# Mutating a minibinder against an Erysipelotrichaceae histidine phosphatase family protein

A phenylalanine on a helix, with leucines nearby and polar loops around them, marks the site on our target, a histidine phosphatase family protein from Erysipelotrichaceae. An 87-residue minibinder faces it with its strands and loops. Every structure and every effect on binding described here is computed rather than measured.

Target sequence: MRKKLFLVRHGQTLFNQKHKIQGWCDSPLTPKGVAESKAVGQYFRNRQITFDKACCSTLLRTEETLKHISDLPYTRYEGLKEFGFGRLEGASTDLILSFGHDLLNTSYTQFGGEDPQKVQDRMEKTLNDIVHEDDAKTILIVAHGANLMNLLERIDPDHAKDAIRFINCVIYEVDYDGKNFTIVDSIVSHLAQIKE

Starting binder: MEKEIIIKLDVSALLKEKPGSSSIEGEIYEDDDNQLIVMAKRLEDGSFKVVAFLNGEKIEEKILEAKDGSVTLTVKLPIDVNLKKVE

A model of the two together, with the target as the first chain:
Amino acid sequence: MRKKLFLVRHGQTLFNQKHKIQGWCDSPLTPKGVAESKAVGQYFRNRQITFDKACCSTLLRTEETLKHISDLPYTRYEGLKEFGFGRLEGASTDLILSFGHDLLNTSYTQFGGEDPQKVQDRMEKTLNDIVHEDDAKTILIVAHGANLMNLLERIDPDHAKDAIRFINCVIYEVDYDGKNFTIVDSIVSHLAQIKE
Amino acid sequence: MEKEIIIKLDVSALLKEKPGSSSIEGEIYEDDDNQLIVMAKRLEDGSFKVVAFLNGEKIEEKILEAKDGSVTLTVKLPIDVNLKKVE
């Protein structure tokens, strides 16, 4: 039961551009975000990569990104939602950056958000559900920045250290051998032609 | 027109942590139309960085020492903002 997964962070949104905390709240893709999403689709076409299944989170920005990548029917998964920041949603990212620390390493439960272990648990469970629920062999998954990094650190911590972070529409190539997930590559070459 | 208010943030849980840890403490104050978020982190030198955000925008940032398990921050608010602490 070998499978290949391509995990993609959604394209740039208005809140990314405006430096607003965006977990469970949502904002539209920017024109740059649309271009990034189309570049992901072109990357797959240039490599003759086709998908048996397409997945996204229940947040609109991942669904919008996916629609620019593929025409496949797709399934939305609640468990693929971004890290929840609770009452901090919509505040400036300077609120977090003022402390000079990685957004992935702290709990937001005191604000009605999530803790990192809960995010890792639900992402890993959902990933396992996706690979076991059918016979699809090549799978597209569009999700988010913090939740994908939490997932990668859980499933393959050694290779997660080298994964490219904080890039909209980064592609993570992941192999599944029937038991373990292995991060094969972080891909951003498709984004080089997207300039201002 | 503005007014000043005093926020006393309990940081006793952070004092039990190693200085420079990733832990934060925060309190949220709201009325019908406004939200104030006050957050603190203990720095490597044992002092606290404290920030205040009104309606998503930073209005204050200070480096403070704890006194009796708390840090105290003065913030300026529009006169018609009447906040209550959110539990």
């Amino acid at each position: 039961m070998r499978k290949k997964l391509f995990l993609v962070r959604h394209g740039q949104t208005l809140f990314n551009q405006k430096h607003k905390i965006q977990g469970w709240c949502d904002s539209p893709l920017t024109p740059k975000g649309v271009a990034e999403s189309k570049a992901v689709g072109q990357y797959f076409r240039n490599r003759q990569i086709t998908f048996d299944k397409a997945c996204c989170s229940t947040l609109l920005r991942t669904e919008e990104t996916l629609k620019h990548i593929s025409d496949l029917p797709y399934t939305r998964y609640e468990g693929l939602k971004e890290f929840g920041f609770g009452r901090l949603e919509g505040a400036s990212t300077d609120l977090i950056l003022s402390f000079g620390h990685d957004l992935l390493n702290t709990s937001y439960t005191q604000f009605g958000g999530e803790d990192p272990q809960k995010v890792q648990d639900r992402m890993e469970k959902t990933l396992n559900d996706i690979v076991h629920e059918d016979d699809a062999k090549t799978i597209l998954i569009v999700a988010h920045g913090a939740n994908l990094m939490n997932l990668l650190e859980r499933i393959d911590p050694d290779h997660a250290k080298d994964a490219i972070r904080f890039i909209n529409c980064v592609i993570y190539e992941v192999d599944y051998d029937g038991k373990n997930f292995t991060i094969v590559d972080s891909i951003v070459s498709h984004l080089a032609q997207i300039k201002e | 027109m503005e007014k000043e208010i005093i926020i006393k943030l309990d940081v006793s849980a952070l004092l039990k942590e190693k200085p420079g840890s990733s832990s934060i403490e925060g309190e949220i104050y709201e009325d019908d139309d406004n939200q104030l978020i006050v957050m603190a982190k203990r720095l490597e030198d044992g002092s606290f960085k404290v920030v205040a955000f009104l309606n998503g925008e930073k209005i204050e940032e200070k480096i403070l020492e704890a006194k009796d398990g708390s840090v105290t921050l003065t913030v300026k608010l529009p006169i018609d903002v009447n906040l209550k602490k959110v539990e």

At the start, binder Met39, Lys41, Lys49 and Val51 surround that phenylalanine, Phe99, while binder Glu30 pairs with target Arg87. Each variant is built from, and compared with, the best design so far, called the baseline.

## E30D and A40L

The E30D/A40L variant is predicted to lower affinity and is dropped. Aspartate, a carbon shorter than glutamate, loses the salt bridge from binder strand 2 to target Arg87, probably for lack of reach. On strand 3, Leu40 only grazes target Phe99, as alanine did. Links to target Lys20 and Ser92 also disappear.

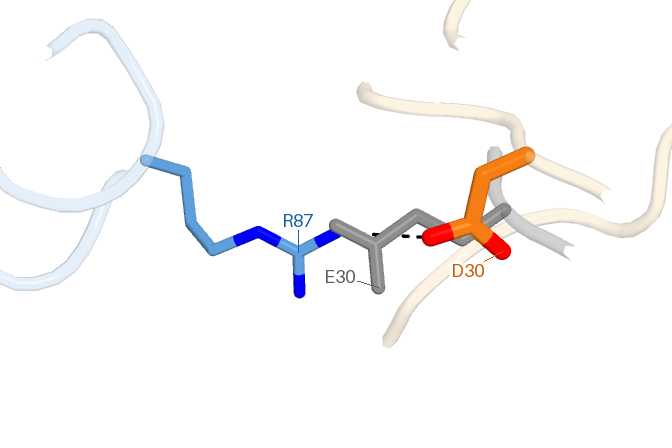
E30D beside target Arg87, with the old side chain gray, the new one orange and the target blue. In every panel, a dashed line is a polar contact in that particular model; the text counts only contacts that most of the models share.

## S22N

With S22N, the binder's modelled hold is stronger, and this becomes the baseline. The loop residue keeps its backbone hydrogen bond to target Thr106. Its larger amide side chain adds a hydrogen bond to the backbone of target Asp102 and rests against Asp102 and Leu103. Binder Ile24 and Lys41 now meet Leu103 too, gains that apparently outweigh lost links to target Lys20 and Ser92.

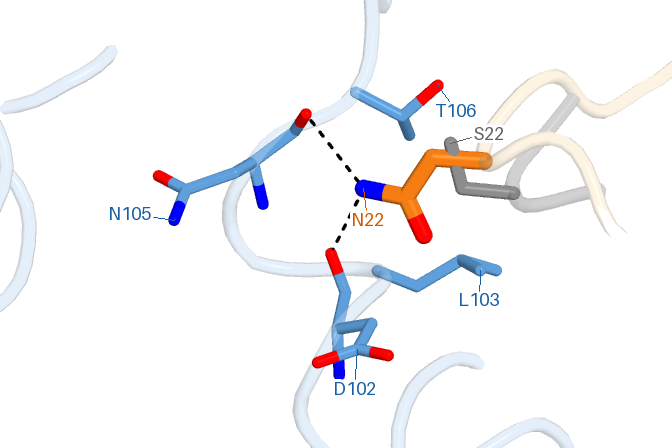
S22N with target Asp102, Leu103, Asn105 and Thr106.

## I37M and K49N

Against the baseline, I37M/K49N is computed to be far worse and is discarded. On binder strand 3, Met37 keeps isoleucine's contact with target Leu88 but loses Leu95. On strand 4, Asn49 still hydrogen-bonds to the backbone of target Ser98 but, lacking lysine's long stem, leaves Phe99. Both mutations thin the nonpolar contact, so either could be responsible.

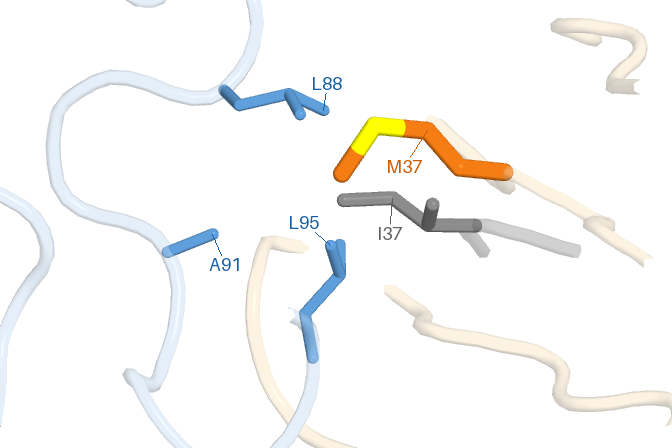
I37M with target Leu88, Ala91 and Leu95.

## I28Q and F53I

The I28Q/F53I variant's predicted engagement fades sharply, so the baseline stands. Binder Ile28, on strand 2, lies against target Arg87 and Phe111, whereas polar glutamine only brushes Arg87. The Phe53 ring on binder strand 4 spans target Ser92, Asp94 and Leu95, while isoleucine reaches only Leu95. Poorer surface coverage is a plausible cause.

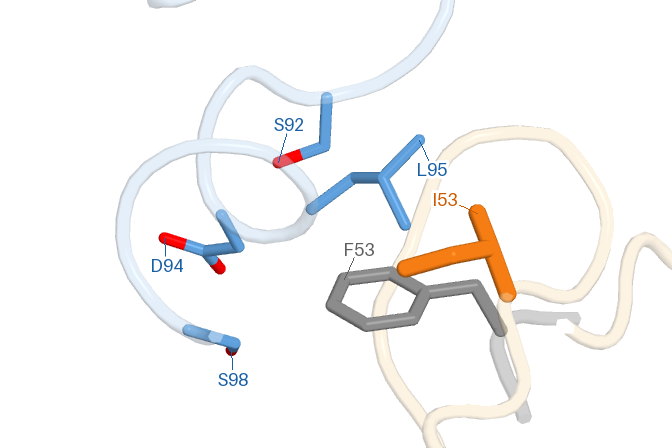
F53I with target Ser92, Asp94, Leu95 and Ser98.

## S12A and E25Q

The S12A/E25Q variant is predicted to enhance affinity, and both mutations are carried forward. Binder position 12, in the helix, has no lasting target contact before or after. On strand 2, Gln25 hydrogen-bonds to target Gln110, which glutamate hardly met, and the backbone of binder Glu87 gains a hydrogen bond to target Arg87. An amide can both donate and accept hydrogen bonds, which may help, but neither mutation is tested alone.

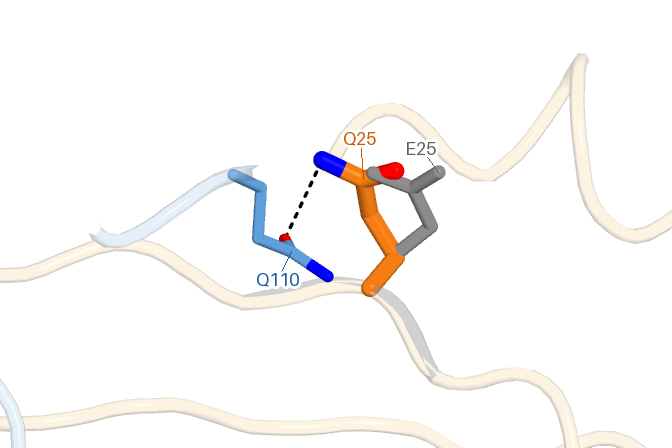
E25Q with target Gln110.

## G26A and V51T

In the G26A/V51T variant, the expected hold is far weaker, and the pair is rejected. No reliable pose emerges, so only the old contacts offer clues. Binder Gly26, on strand 2, makes a backbone hydrogen bond to target Gln110, an approach that a methyl group might crowd. Binder Val51, on strand 4, touches target Phe99, where threonine's hydroxyl might be poorly accommodated.

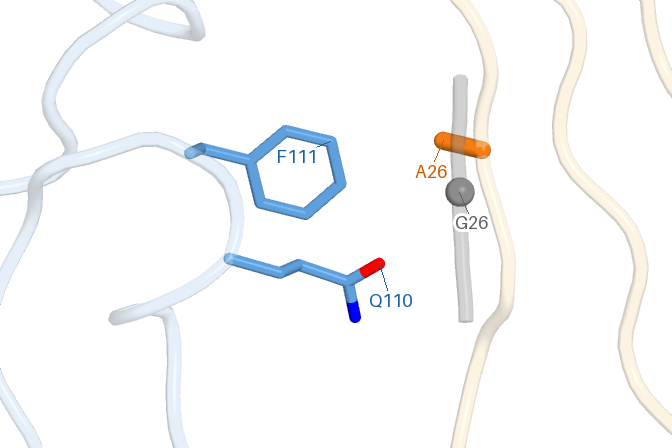
G26A with target Gln110 and Phe111.

## A40L and E87K

Compared with the baseline, A40L/E87K comes out far worse in the prediction and is not kept. Binder Leu40 again only skims target Phe99. At the binder's C-terminus, Lys87 loses the backbone hydrogen bond to the target's Arg87, perhaps through charge repulsion. Hydrogen bonds to target Asn105 and Gln110 also go, although binder Glu30 regains its salt bridge to the arginine.

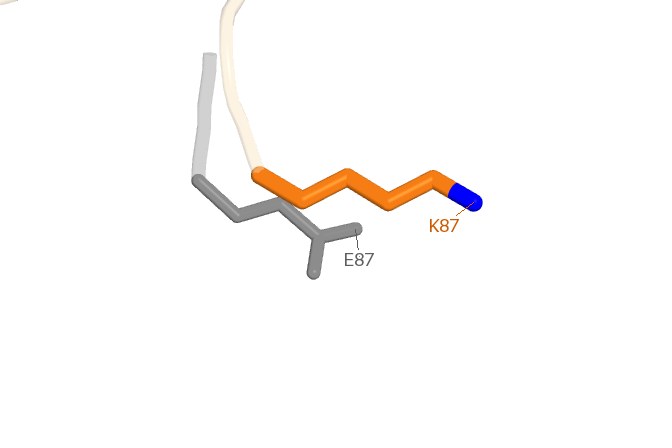
E87K, with no target residue close enough to be drawn.

## G56D

The G56D variant's modelled engagement intensifies, making it the new baseline. Glycine in this binder loop scarcely reaches target Ser92. Aspartate settles against that serine, hydrogen-bonds to its backbone and forms a salt bridge with target Lys20. The carboxylate appears to suit this polar, positively charged edge of the site.

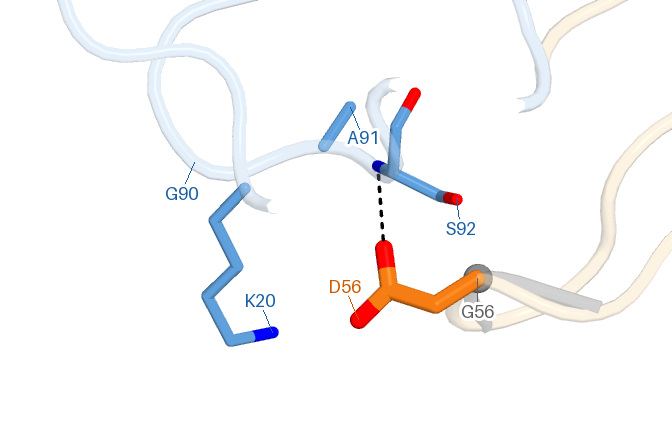
G56D with target Lys20, Gly90, Ala91 and Ser92.

## S23N and Q35R

The S23N/Q35R variant is predicted to roughly preserve affinity, and the baseline stays. Glancing contacts become hydrogen bonds, from binder loop residue Asn23 to target Thr106 and from Arg35 on strand 3 to the backbone of target Arg87. However, binder Ile24 and Val86 lose their respective contacts with those residues, so gains and losses may cancel.

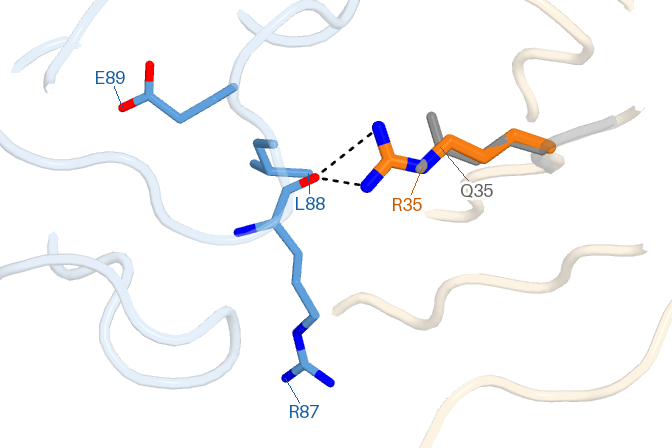
Q35R with target Arg87, Leu88 and Glu89.

## D10N

With D10N, the computed hold is essentially unchanged, and the mutation is not adopted. Neither aspartate nor asparagine at this position on binder strand 1 makes a persistent target contact, so removing the charge seems to matter little.

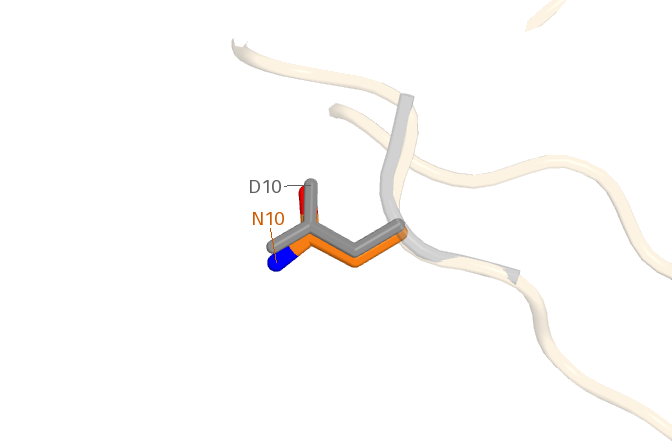
D10N, with no target residue near enough to be shown.

## I24Q and I28M

Relative to the baseline, I24Q/I28M is predicted to be better, and both mutations are kept. In the binder loop, Ile24 touches target Leu103, Thr106 and Tyr108 and bonds to Gln110 through its backbone. Gln24 gives up Thr106, keeps the other partners and adds a hydrogen bond to the backbone of target Ser107. Glutamine plausibly suits this mixed surface because it has both a nonpolar stem and a polar tip.

Binder Met28 retains isoleucine's contacts with target Arg87 and Phe111. Elsewhere, binder Lys41 gains a salt bridge with target Asp102, while binder Asn22 and Gln25 lose their hydrogen bonds to target Asp102 and Gln110. The credit belongs to the pair.

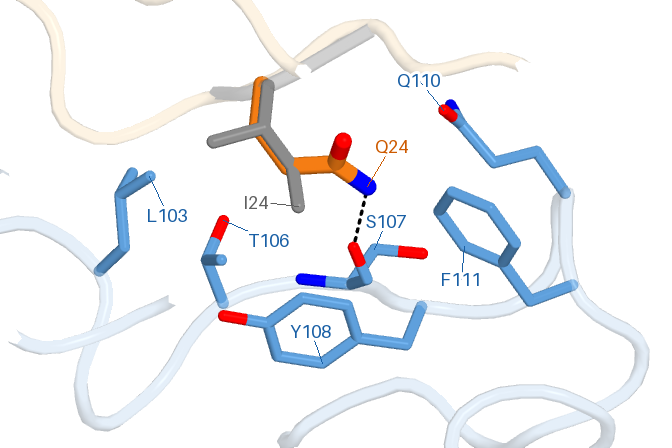
I24Q with target Leu103, Thr106, Ser107, Tyr108, Gln110 and Phe111.

## N22Y and K49L

The N22Y/K49L variant's expected engagement falls steeply, and it is set aside. Binder Tyr22 merely reproduces asparagine's contacts with target Asp102 and Thr106. Binder Leu49 still meets target Phe99, but its side chain cannot hydrogen-bond to the Ser98 backbone, the reverse of the earlier K49N trade. Lysine may be useful because it does both jobs, though contacts also loosen at binder Gln24 and Lys41.

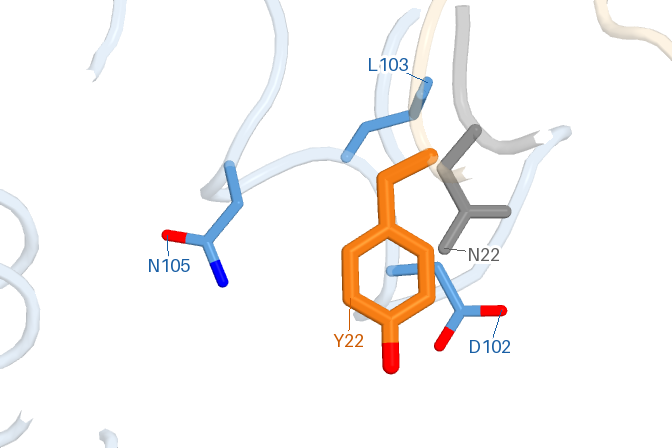
N22Y with target Asp102, Leu103 and Asn105.

## Q35E and V51Y

The Q35E/V51Y variant is predicted to lower affinity greatly and is dropped. It cannot be placed on the target with confidence. In the baseline, binder Gln35 lies at the fringe of target Arg87 and Ala91, and binder Val51 sits against target Phe99. Tyrosine may be too bulky there, but there are no new contacts to confirm this.

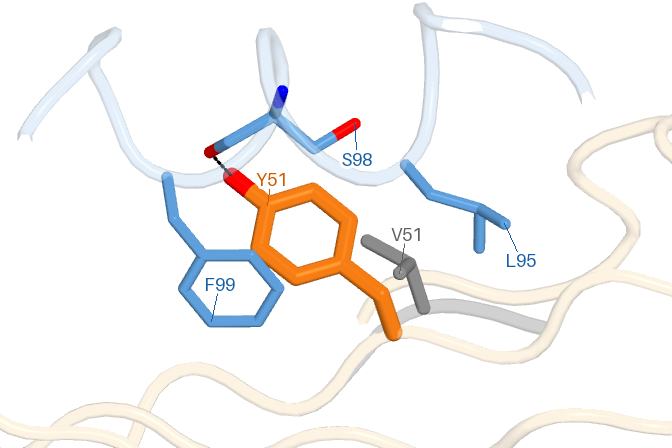
V51Y with target Leu95, Ser98 and Phe99.

## E30Y and K41Q

In the E30Y/K41Q variant, the modelled hold is far weaker, so the baseline remains. Binder Tyr30 loses the salt bridge to target Arg87. On strand 3, Gln41 keeps target Phe99 but loses Leu103 and the salt bridge to Asp102. Binder Gln24 also parts from target Ser107, Tyr108 and Gln110. Removing complementary charges probably contributes to the decline.

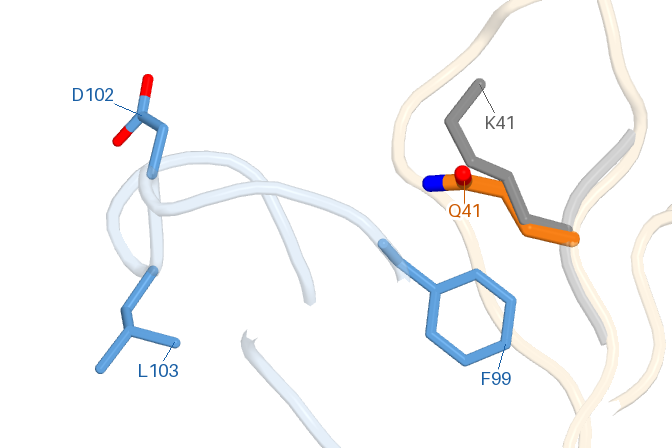
K41Q with target Phe99, Asp102 and Leu103.

## A40K and D56R

Set against the baseline, A40K/D56R is computed to be far worse, gives no dependable pose and is rejected. Binder Arg56 replaces the aspartate that engaged target Lys20 and Ser92, and might repel the lysine. Binder Ala40 hardly contacts target Phe99 and may point into the binder's core, where lysine could disturb the fold.

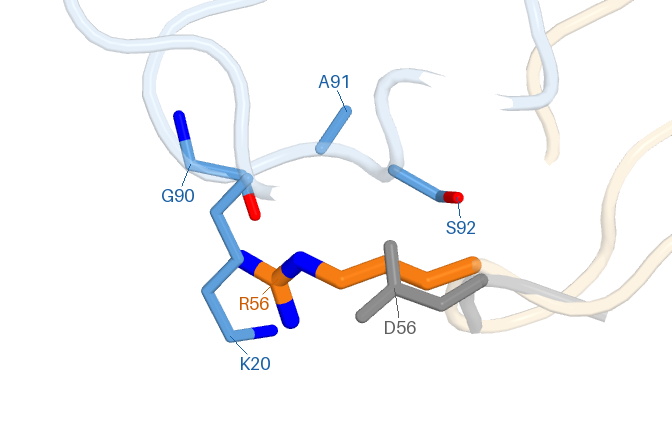
D56R, laid onto the earlier design's pose, with target Lys20, Gly90, Ala91 and Ser92.

## The resulting design

The best design carries S12A, S22N, I24Q, E25Q, I28M and G56D. It is predicted to bind far better than the start, with a confidently modelled interface.

Final binder: MEKEIIIKLDVAALLKEKPGSNSQQGEMYEDDDNQLIVMAKRLEDGSFKVVAFLNDEKIEEKILEAKDGSVTLTVKLPIDVNLKKVE

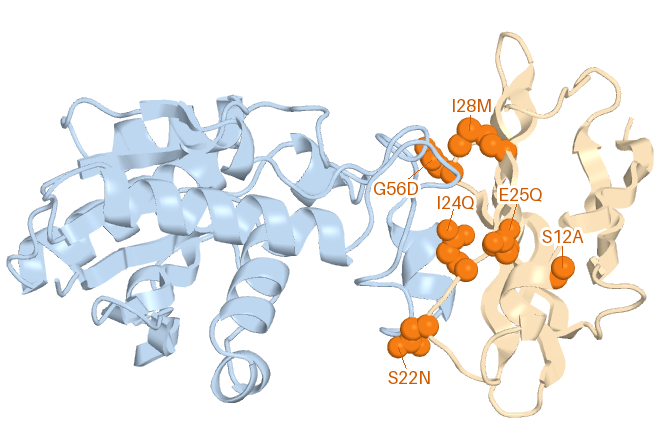
The final complex, with the target pale blue, the binder pale orange and side chains that differ from the start as orange spheres.

## What this target wants from a binder

The predictions favor a nonpolar centre, with binder Met28, Ile37, Met39, Val51 and Phe53 covering target Leu88, Leu95, Phe99 and Phe111. Beside it, they favor lysines at binder positions 41 and 49, which lie against target Phe99 while reaching Asp102 and the Ser98 backbone, respectively.

Around the rim, they favor glutamate at binder position 30 for target Arg87, aspartate at 56 for target Lys20, and amides at 22 and 24 for the target loop from Asp102 to Gln110. Of these preferences, only Asn22 and Asp56 rest on single mutations.

The warnings all come from paired mutations, so they are less certain. On the binder, the predictions favor leaving Gly26, Ala40 and Val51 alone, and they disfavor shrinking the nonpolar centre, making it more polar, or removing or reversing charges that complement the target.